The target was flavodoxin from Burkholderiaceae.

Target sequence: MAENLVIFYSRTGTTRQAAEMLGSRLGWRVVELRDAVSRAGWWGDLRCVLDNRLGRKVGYRYDGPPLDTCGSVVVMAPVWVEHLAAPMRSFLQDQSSYKGPLAAIAVMAARGGFRAAEEVATAMGRPPHPAMVLLQQQVTTGEAKADLDEFARILQRDPRAGDAAPRSAWLSPNEA

Starting binder sequence: GVSFEPRKVPGLFYFSVAAIESDEASERSQAMIKFFPASPDGDEIADEALDELDEWIEYYRSR

This is the structural model for those sequences.
């Protein structure tokens, strides 16, 4: 009944590549969160910087199912200027009523991924489980495959089984 | 090795703890992150979460 989703935002394609790898590994539907305004070129770069520095709610287009009909959701987005990319932050702020299993991946060029992961928690009012930070270069070179496989293994356990206590040292960090 | 970096999460009563691969074989900054509830005054990870934190740390040290 309930669909599981990988929802990603990607400006330049790196996060899309990671989302497609993860979605294929999990067998989950991959849905792209799109810009409502152009972020191409020099003026697009400036818009990204300002939106993230000022923390403004920005427009986005989401063509996926309502999250309250979904089983599990992974959100994936790049880091802009040490913060979660504004379109994903804005989307999550609109989804704060979603109480289902939530996991997150931030894709960074060099830094800010930990803050971006924390911003998923702040936007949703609760932490994601699991959460991971990847470097863009590791995604583009394929080096991130092992990390995405581990993330997928953690997700394939049922995070909603409230009675599935942390029983083993081999359980995922989210169940321990 | 693996290092662990706790951070207070702004606006929530949680700490995030990153398990960071830091040995010579890795040039990357990938990390797994888990969130733990904060103490009532927000200054440290809550006592009731310490067993879970220890188990999480051990998982990453032993793999």
């Amino acid at each position: 009944m309930a669909e599981n989703l990988v929802i990603f935002y990607s400006r330049t394609g790196t996060t899309r590549q990671a989302a497609e790898m993860l979605g294929s590994r999990l067998g989950w539907r991959v849905v792209e969160l799109r810009d409502a305004v152009s972020r191409a070129g020099w003026w697009g770069d400036l818009r990204c910087v300002l939106d993230n520095r000022l923390g403004r709610k920005v427009g986005y287009r989401y063509d996926g199912p309502p999250l309250d009909t979904c089983g599990s959701v992974v959100v994936m987005a790049p880091v802009w200027v040490e913060h979660l990319a504004a379109p994903m932050r804005s989307f999550l702020q609109d989804q704060s009523s979603y109480k289902g299993p939530l996991a997150a991946i931030a894709v960074m060029a060099a830094r800010g991924g930990f803050r971006a992961a924390e911003e998923v928690a702040t936007a949703m009012g609760r932490p994601p489980h699991p959460a991971m930070v990847l470097l863009q270069q590791q995604v583009t070179t394929g080096e991130a495959k092992a990390d995405l496989d581990e993330f997928a293994r953690i997700l394939q356990r049922d995070p909603r089984a409230g009675d599935a206590a942390p029983r083993s040292a081999w359980l995922s960090p989210n169940e321990a | 090795g693996v290092s662990f970096e706790p951070r207070k999460v702004p606006g929530l009563f949680y700490f995030s703890v990153a398990a960071i691969e830091s040995d010579e074989a890795s040039e990357r900054s990938q990390a797994m992150i888990k969130f733990f509830p904060a103490s009532p005054d927000g200054d440290e990870i809550a006592d009731e979460a310490l067993d879970e934190l220890d188990e999480w740390i051990e998982y990453y040290r032993s793999r």

All structures and binding effects described here came from computation, not experiment.

## Mutant 1: R7Q, L12Y, I20T

In the starting binder, R7 formed a salt bridge with target E118 and, like I20, lay against target F114. Binder L12 touched target A121 and G125. Set against the starting design, this mutant was predicted to be a far weaker binder. It could not be placed reliably on the target. Losing the salt bridge and hydrophobic cover for F114 may have mattered, but the three mutations could not be separated.

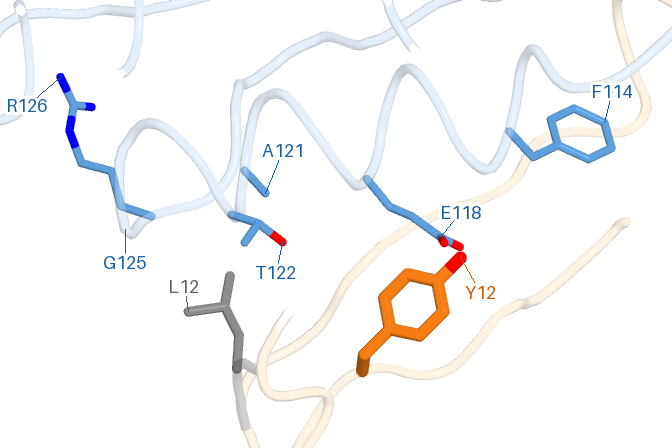
L12Y overlaid on the earlier pose near target A121, T122 and G125, with the old side chain gray, the new one orange and target residues blue. In every panel, a dashed line is a polar contact in that particular model; some don't hold up in repeat predictions, and the text doesn't count them.

## Mutant 2: R28S

Binder loop residue R28 made a salt bridge with target D147. In the R28S mutant, the predicted interaction with the target was strengthened, making it the best design so far. The binder shifted, and S28 hydrogen-bonded to the backbone of target A110. Binder E27 reached target F114 and binder Y59 hydrogen-bonded to target E150, while binder Q30 stopped resting against D147. The small serine probably allowed a fit worth more than the salt bridge.

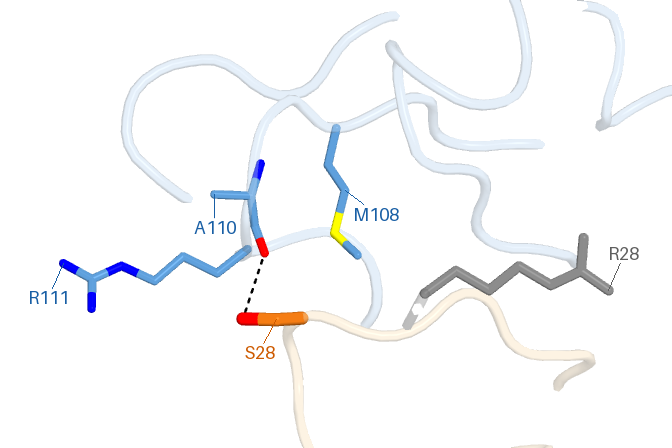
R28S near target M108, A110 and R111, with the old binder overlaid on the new pose.

## Mutant 3: S29D, Q30S, K34F

Binder S29 only grazed the target, Q30 hydrogen-bonded to target Q138 and D147, and K34, on the third strand, leaned on target H129. The binder bearing these mutations was expected to stick better than the best design so far, and all three were kept. D29 and S30 made only glancing contact, but F34 settled against target P130. Binder M32 also reached P130, and binder W56 met target I154, although binder F35 lost target A121. Extra nonpolar contact was a plausible explanation, with no single mutation isolated.

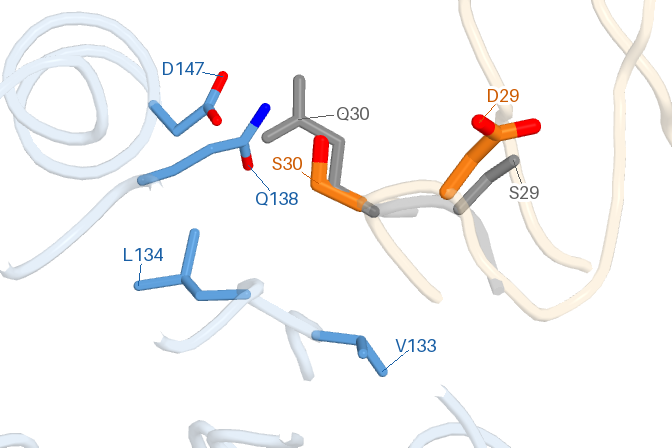
Q30S and S29D beside target V133, L134, Q138 and D147.

## Mutant 4: P6V, S28R, D43N

Binder P6 and D43 had no lasting target contacts, while S28 held the backbone of target A110. Compared with the best design so far, this mutant was a much weaker binder in the predictions. The restored arginine found no steady partner and binder E27 left target F114, though binder S30 gained a hydrogen bond to target D147. Reversing the earlier serine gain was the likeliest cause, but the other mutations may have contributed.

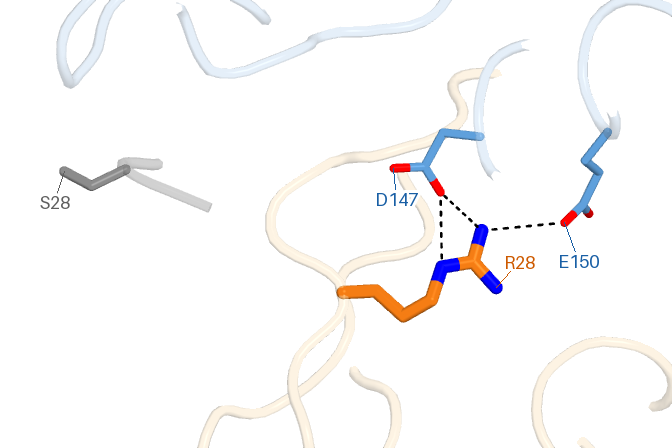
S28R near target D147 and E150, with the old binder overlaid on the new pose.

## Mutant 5: P6V, E21D, D47P

Binder P6 in the first strand, E21 in a loop and D47 in the helix all lacked steady target contacts. With these mutations, the modelled interaction was strengthened, and all three were carried forward. The new residues stayed off the target too, and the only added contact joined binder M32 to target E150. The contacts did little to explain the gain.

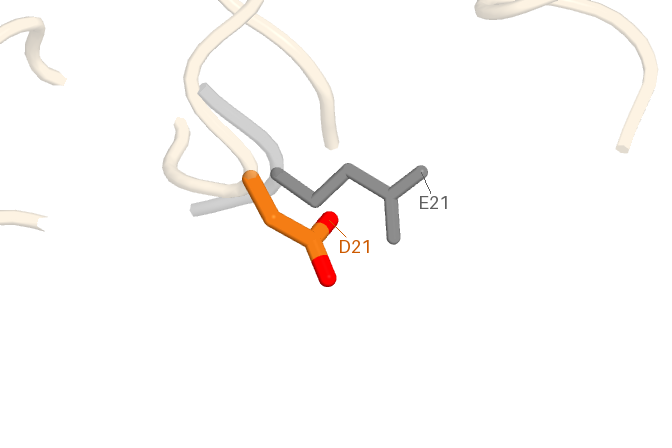
E21D, with no target residue close enough to draw.

## Mutant 6: S22G

Binder S22 sat in a loop with no regular target partner. The binder bearing S22G was predicted to stick about as well as the best design so far, which stayed unchanged. Glycine made no contact either, so this side chain seemed dispensable.

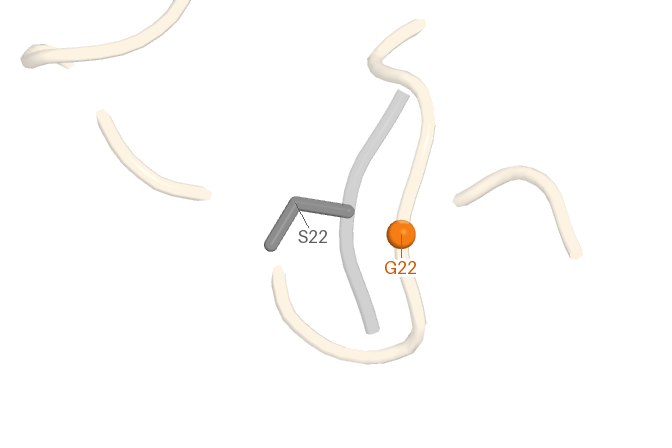
S22G, with no target residue near enough to show.

## Mutant 7: P10K, A18R, E52K

The backbone of binder P10 hydrogen-bonded to target T122, and binder A18 touched target F114. On the binder's helix, E52 hydrogen-bonded to target S168 and touched W170. Against the best design so far, this mutant was computed to be a far weaker binder. K10 merely brushed T122, and K52 lost its partners. R18 still touched F114, but binder I20 no longer did, while binder Y59 gained target I154. A long, charged arginine may have crowded the F114 patch, though it was not tested alone.

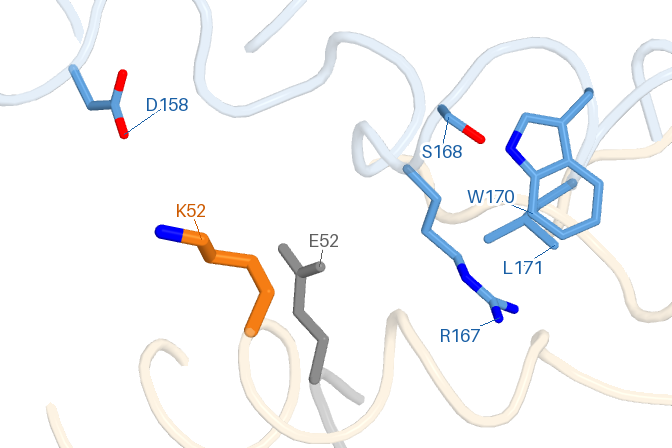
E52K near target R167, S168 and W170.

## Mutant 8: S16V, M32E, Y60W

Binder S16 and Y60 hydrogen-bonded to target E118 and E150, respectively. Binder M32 nestled among target P130, M132, E150, F151 and I154. In this mutant, the predicted interaction was greatly weakened. No trustworthy binding arrangement emerged. Valine could not replace the serine's hydrogen bond, and glutamate would have brought a negative charge into a mostly nonpolar patch beside E150. Either could have hurt, as could the bulkier tryptophan.

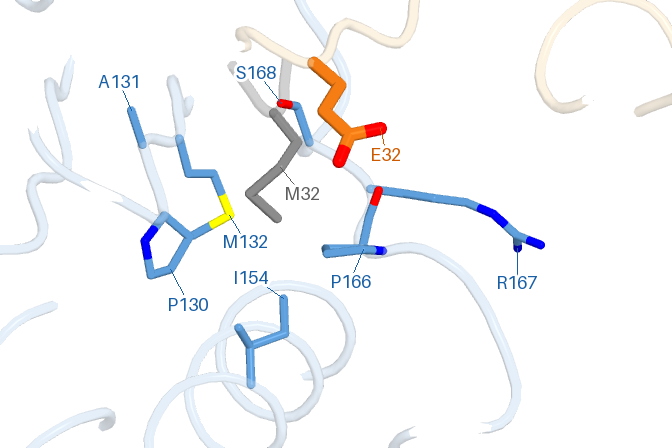
M32E near target P130, M132 and I154.

## Mutant 9: E52F

Binder E52 touched target S168 and W170, with a hydrogen bond to the serine. The binder bearing E52F was expected to hold on about as well as the best design so far, and the mutation was not kept. F52 lay against target R167, A169 and W170, apparently trading a polar contact for packing of similar value.

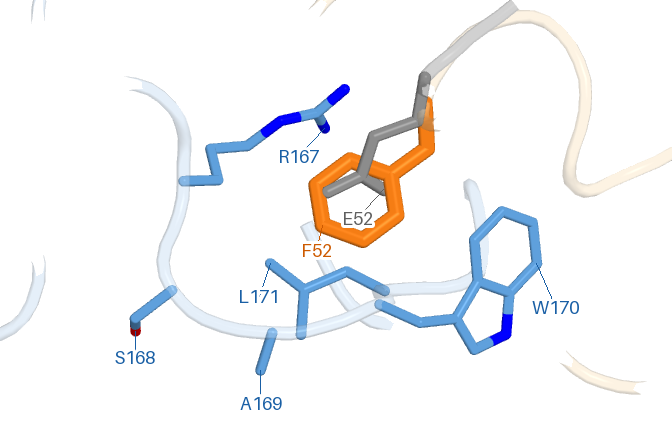
E52F beside target R167, S168, A169 and W170.

## Mutant 10: R7D, A31M, I33L

Binder R7 supplied the salt bridge to target E118. Binder A31 and I33 touched target F114 and made backbone hydrogen bonds to target V133 and A131, pairing a binder strand with a target strand. Relative to the best design so far, this mutant was a far weaker predicted binder. Its position on the target was uncertain. Aspartate could have repelled E118, and the other two side chains may have fitted poorly where the strands met.

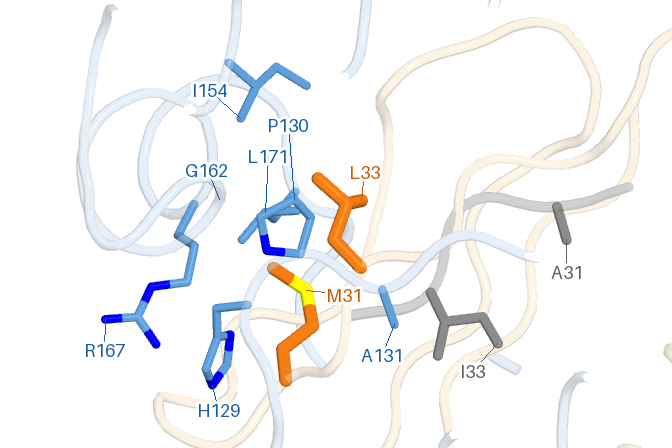
I33L and A31M, with target H129, P130, A131 and I154 among the residues drawn.

## Mutant 11: I20W

Binder I20, on the second strand, rested against target F114. In the I20W mutant, the computed interaction was weakened. W20 still touched F114, but binder R7, P10 and L12 lost contacts with target F114, T122 and G125, respectively. Binder S30 gained target L134 and D147, while binder D21 came near the like-charged D147. The large ring probably nudged the binder out of position.

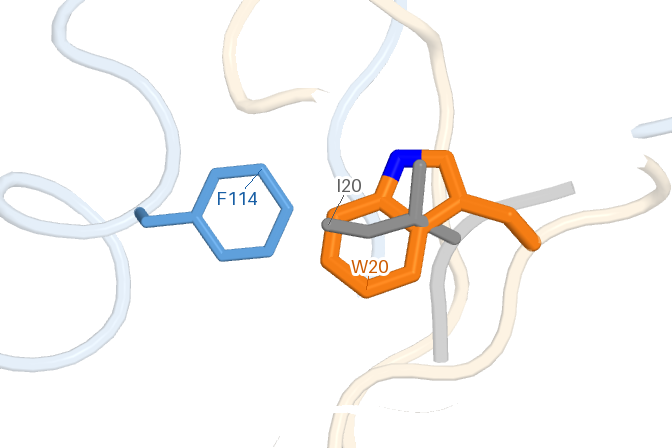
I20W next to target F114.

## Mutant 12: E27T

Binder loop residue E27 lay against target F114. The binder bearing E27T was predicted to stick far worse than the best design so far. No dependable pose was found. The short, branched threonine may have failed to reach the ring as glutamate's carbon chain did, or it may have reshaped the loop.

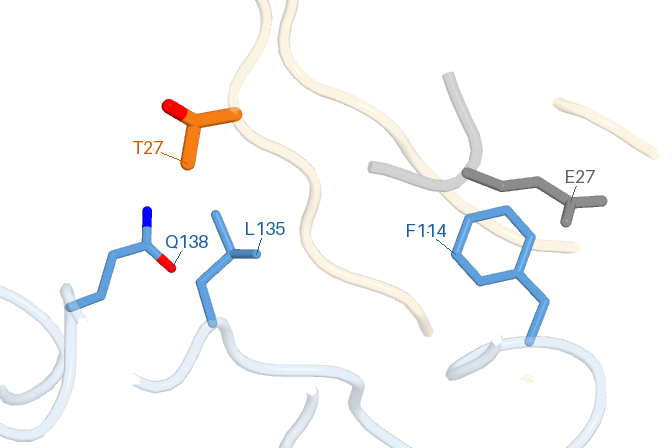
E27T overlaid on the earlier pose near target F114, L135 and Q138.

## Mutant 13: I33N

Binder I33 touched target F114 and A131 and paired with the A131 backbone. Set against the best design so far, the I33N mutant was modelled as a weaker binder. N33 kept those contacts and added a hydrogen bond to the A131 backbone. Among shifts elsewhere, binder S16 and F35 both lost target E118. The extra bond apparently did not pay for placing a polar amide in a nonpolar spot.

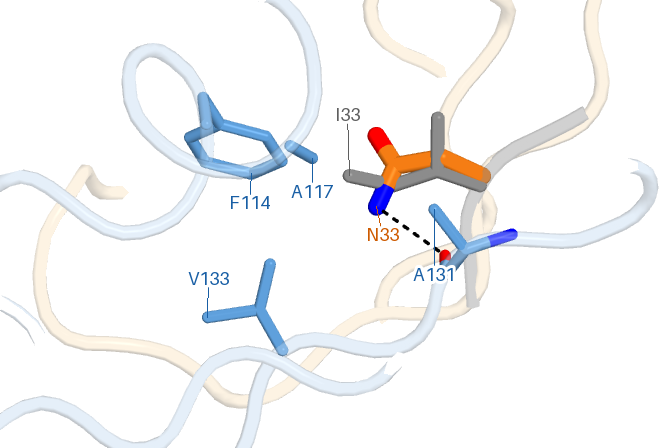
I33N among target F114, A117, A131 and V133.

## Mutant 14: W56F

Binder helix residue W56 contacted target I154, A165 and P166. In the W56F mutant, the predicted interaction was roughly preserved, and the best design so far was retained. F56 had no persistent target contact, and binder M32 lost target E150. The tryptophan's contacts therefore seemed to contribute little.

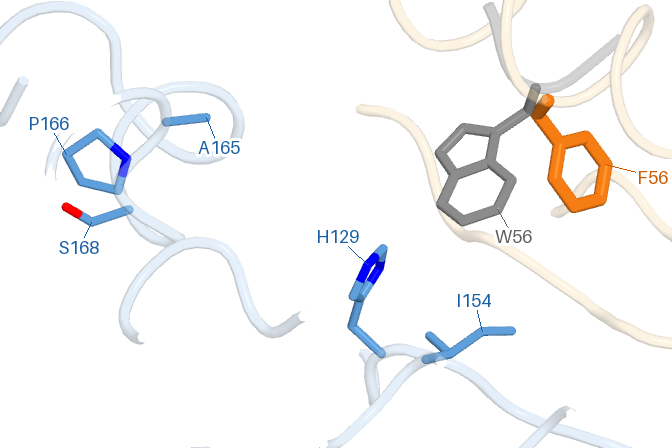
W56F near target I154, A165 and P166.

## Mutant 15: F35Q, F36L, E52I

Binder F35 lay against target E118, P127 and P128, F36 had no steady partner, and E52 touched target S168 and W170. The binder bearing these mutations was expected to stick much worse than the best design so far. Q35 retained only P127, L36 skimmed W170, and I52 lost contact. Binder P10, L12 and S16 also let go of target T122, G125 and E118. Since position 52 had tolerated phenylalanine, the loss of the F35 ring was a likelier, though unproven, cause.

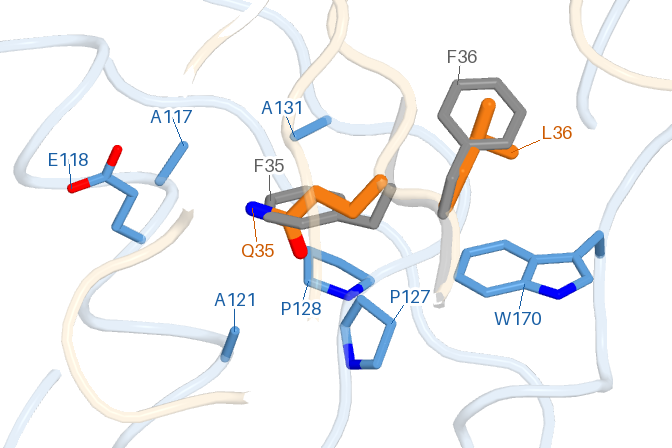
F35Q and F36L with target E118, P127, P128 and W170.

## Mutant 16: I33V, F35Y, F36H

On the binder's third strand, I33 touched target F114 and A131, F35 touched target E118, P127 and P128, and F36 made no lasting contact. Beside the best design so far, this mutant was a far weaker binder by prediction. V33 kept the isoleucine's partners, Y35 lost E118, and H36 stayed off the target. Despite a few gains elsewhere, binder R7, P10 and L12 each lost a contact. Even these modest changes together seemed to unsettle the binder's sheet against the target.

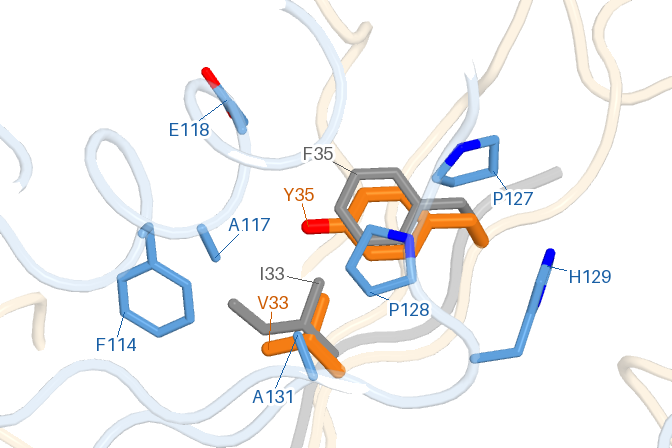
F35Y and I33V near target F114, E118, P127, P128 and A131.

## Mutant 17: I33R, F35H, Y59F

Binder I33 and F35 covered the target surface from F114 to P128, while binder Y59 hydrogen-bonded to target E150 and touched A165. In this mutant, the modelled interaction was sharply weakened. The binder had no convincing placement. Two hydrophobic side chains had turned polar and a hydrogen-bonding hydroxyl was gone, any of which could have contributed.

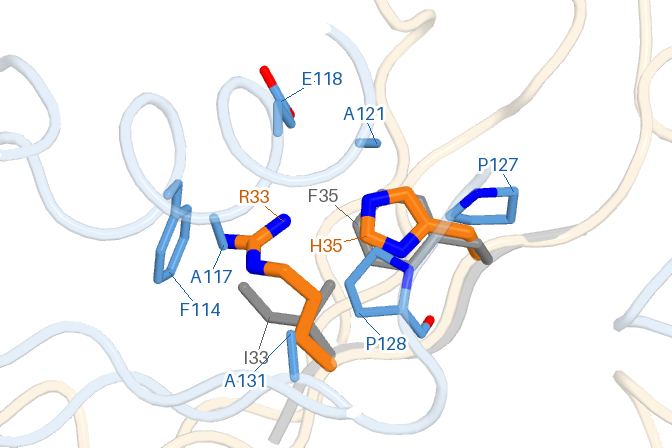
F35H and I33R overlaid on the earlier pose near target F114, E118, P127 and A131.

## Mutant 18: I33R

Here only binder I33, in contact with target F114 and A131, was changed. The binder bearing I33R was computed to stick far worse than the best design so far. Again no reliable pose appeared, so this mutation alone could account for the previous loss. Together with I33N, it suggested that the site tolerated polarity poorly, and a bulky charge even less.

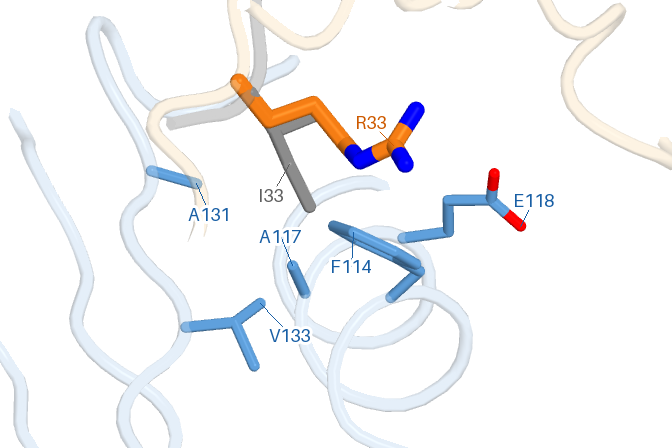
I33R near target F114, A117, A131 and V133.

## Mutant 19: E5A

Binder E5, on the first strand, touched target F114. Set against the best design so far, the E5A mutant was predicted to be a stronger binder, and it was kept. A5 made no steady target contact. Removing a charge from the edge of the hydrophobic patch may have helped, but the contacts did not establish why.

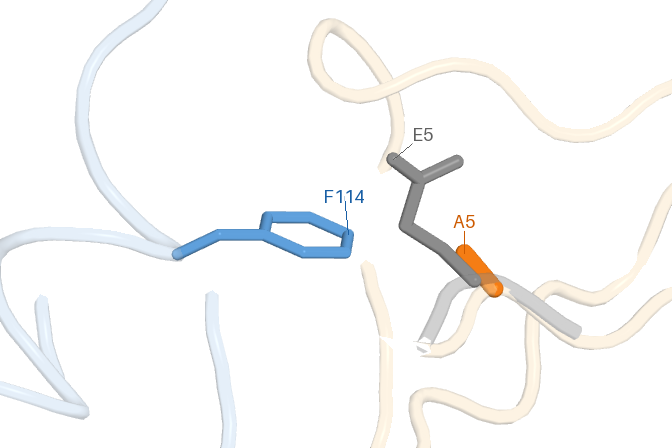
E5A near target F114.

## The final design

Mutant 19 was the best design overall, with a confidently modelled interface and far better predicted binding than the start. It carried E5A, P6V, E21D, R28S, S29D, Q30S, K34F and D47P.

Final binder sequence: GVSFAVRKVPGLFYFSVAAIDSDEASESDSAMIFFFPASPDGDEIAPEALDELDEWIEYYRSR

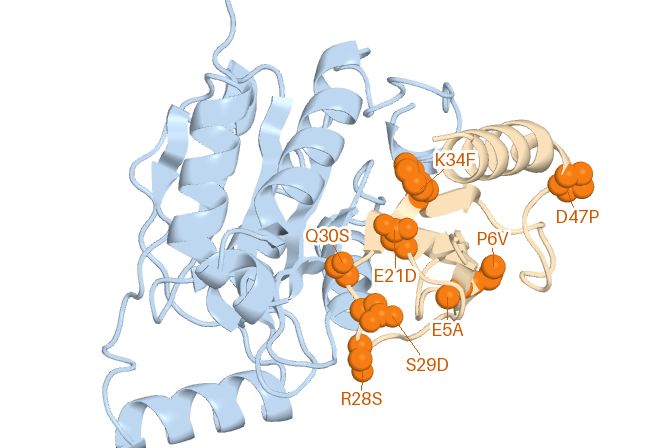
The final complex, with the target pale blue, the binder pale orange and side chains that differ from the start as orange spheres.

The predictions favored a binder that surrounded target F114 with A18, I20, A31, I33 and the carbon chains of R7 and E27, while binder positions 31 and 33 paired backbone to backbone with target V133 and A131. They also favored nonpolar binder residues M32, F34 and F35 along target P127 to M132, and a small serine at 28 to reach the A110 backbone. The best design held target E118 with R7 and S16, and target E150 with Y60 and R63, although these polar contacts were never tested singly. Binder positions 22, 52 and 56 each tolerated a substitution.

The clearest things to avoid, by these predictions, were a polar or charged side chain at binder position 33, tryptophan at 20, threonine at 27 and arginine at 28. Mutants that put a negative charge at 7 or 32, or replaced F35, also fared badly, though always with other mutations present.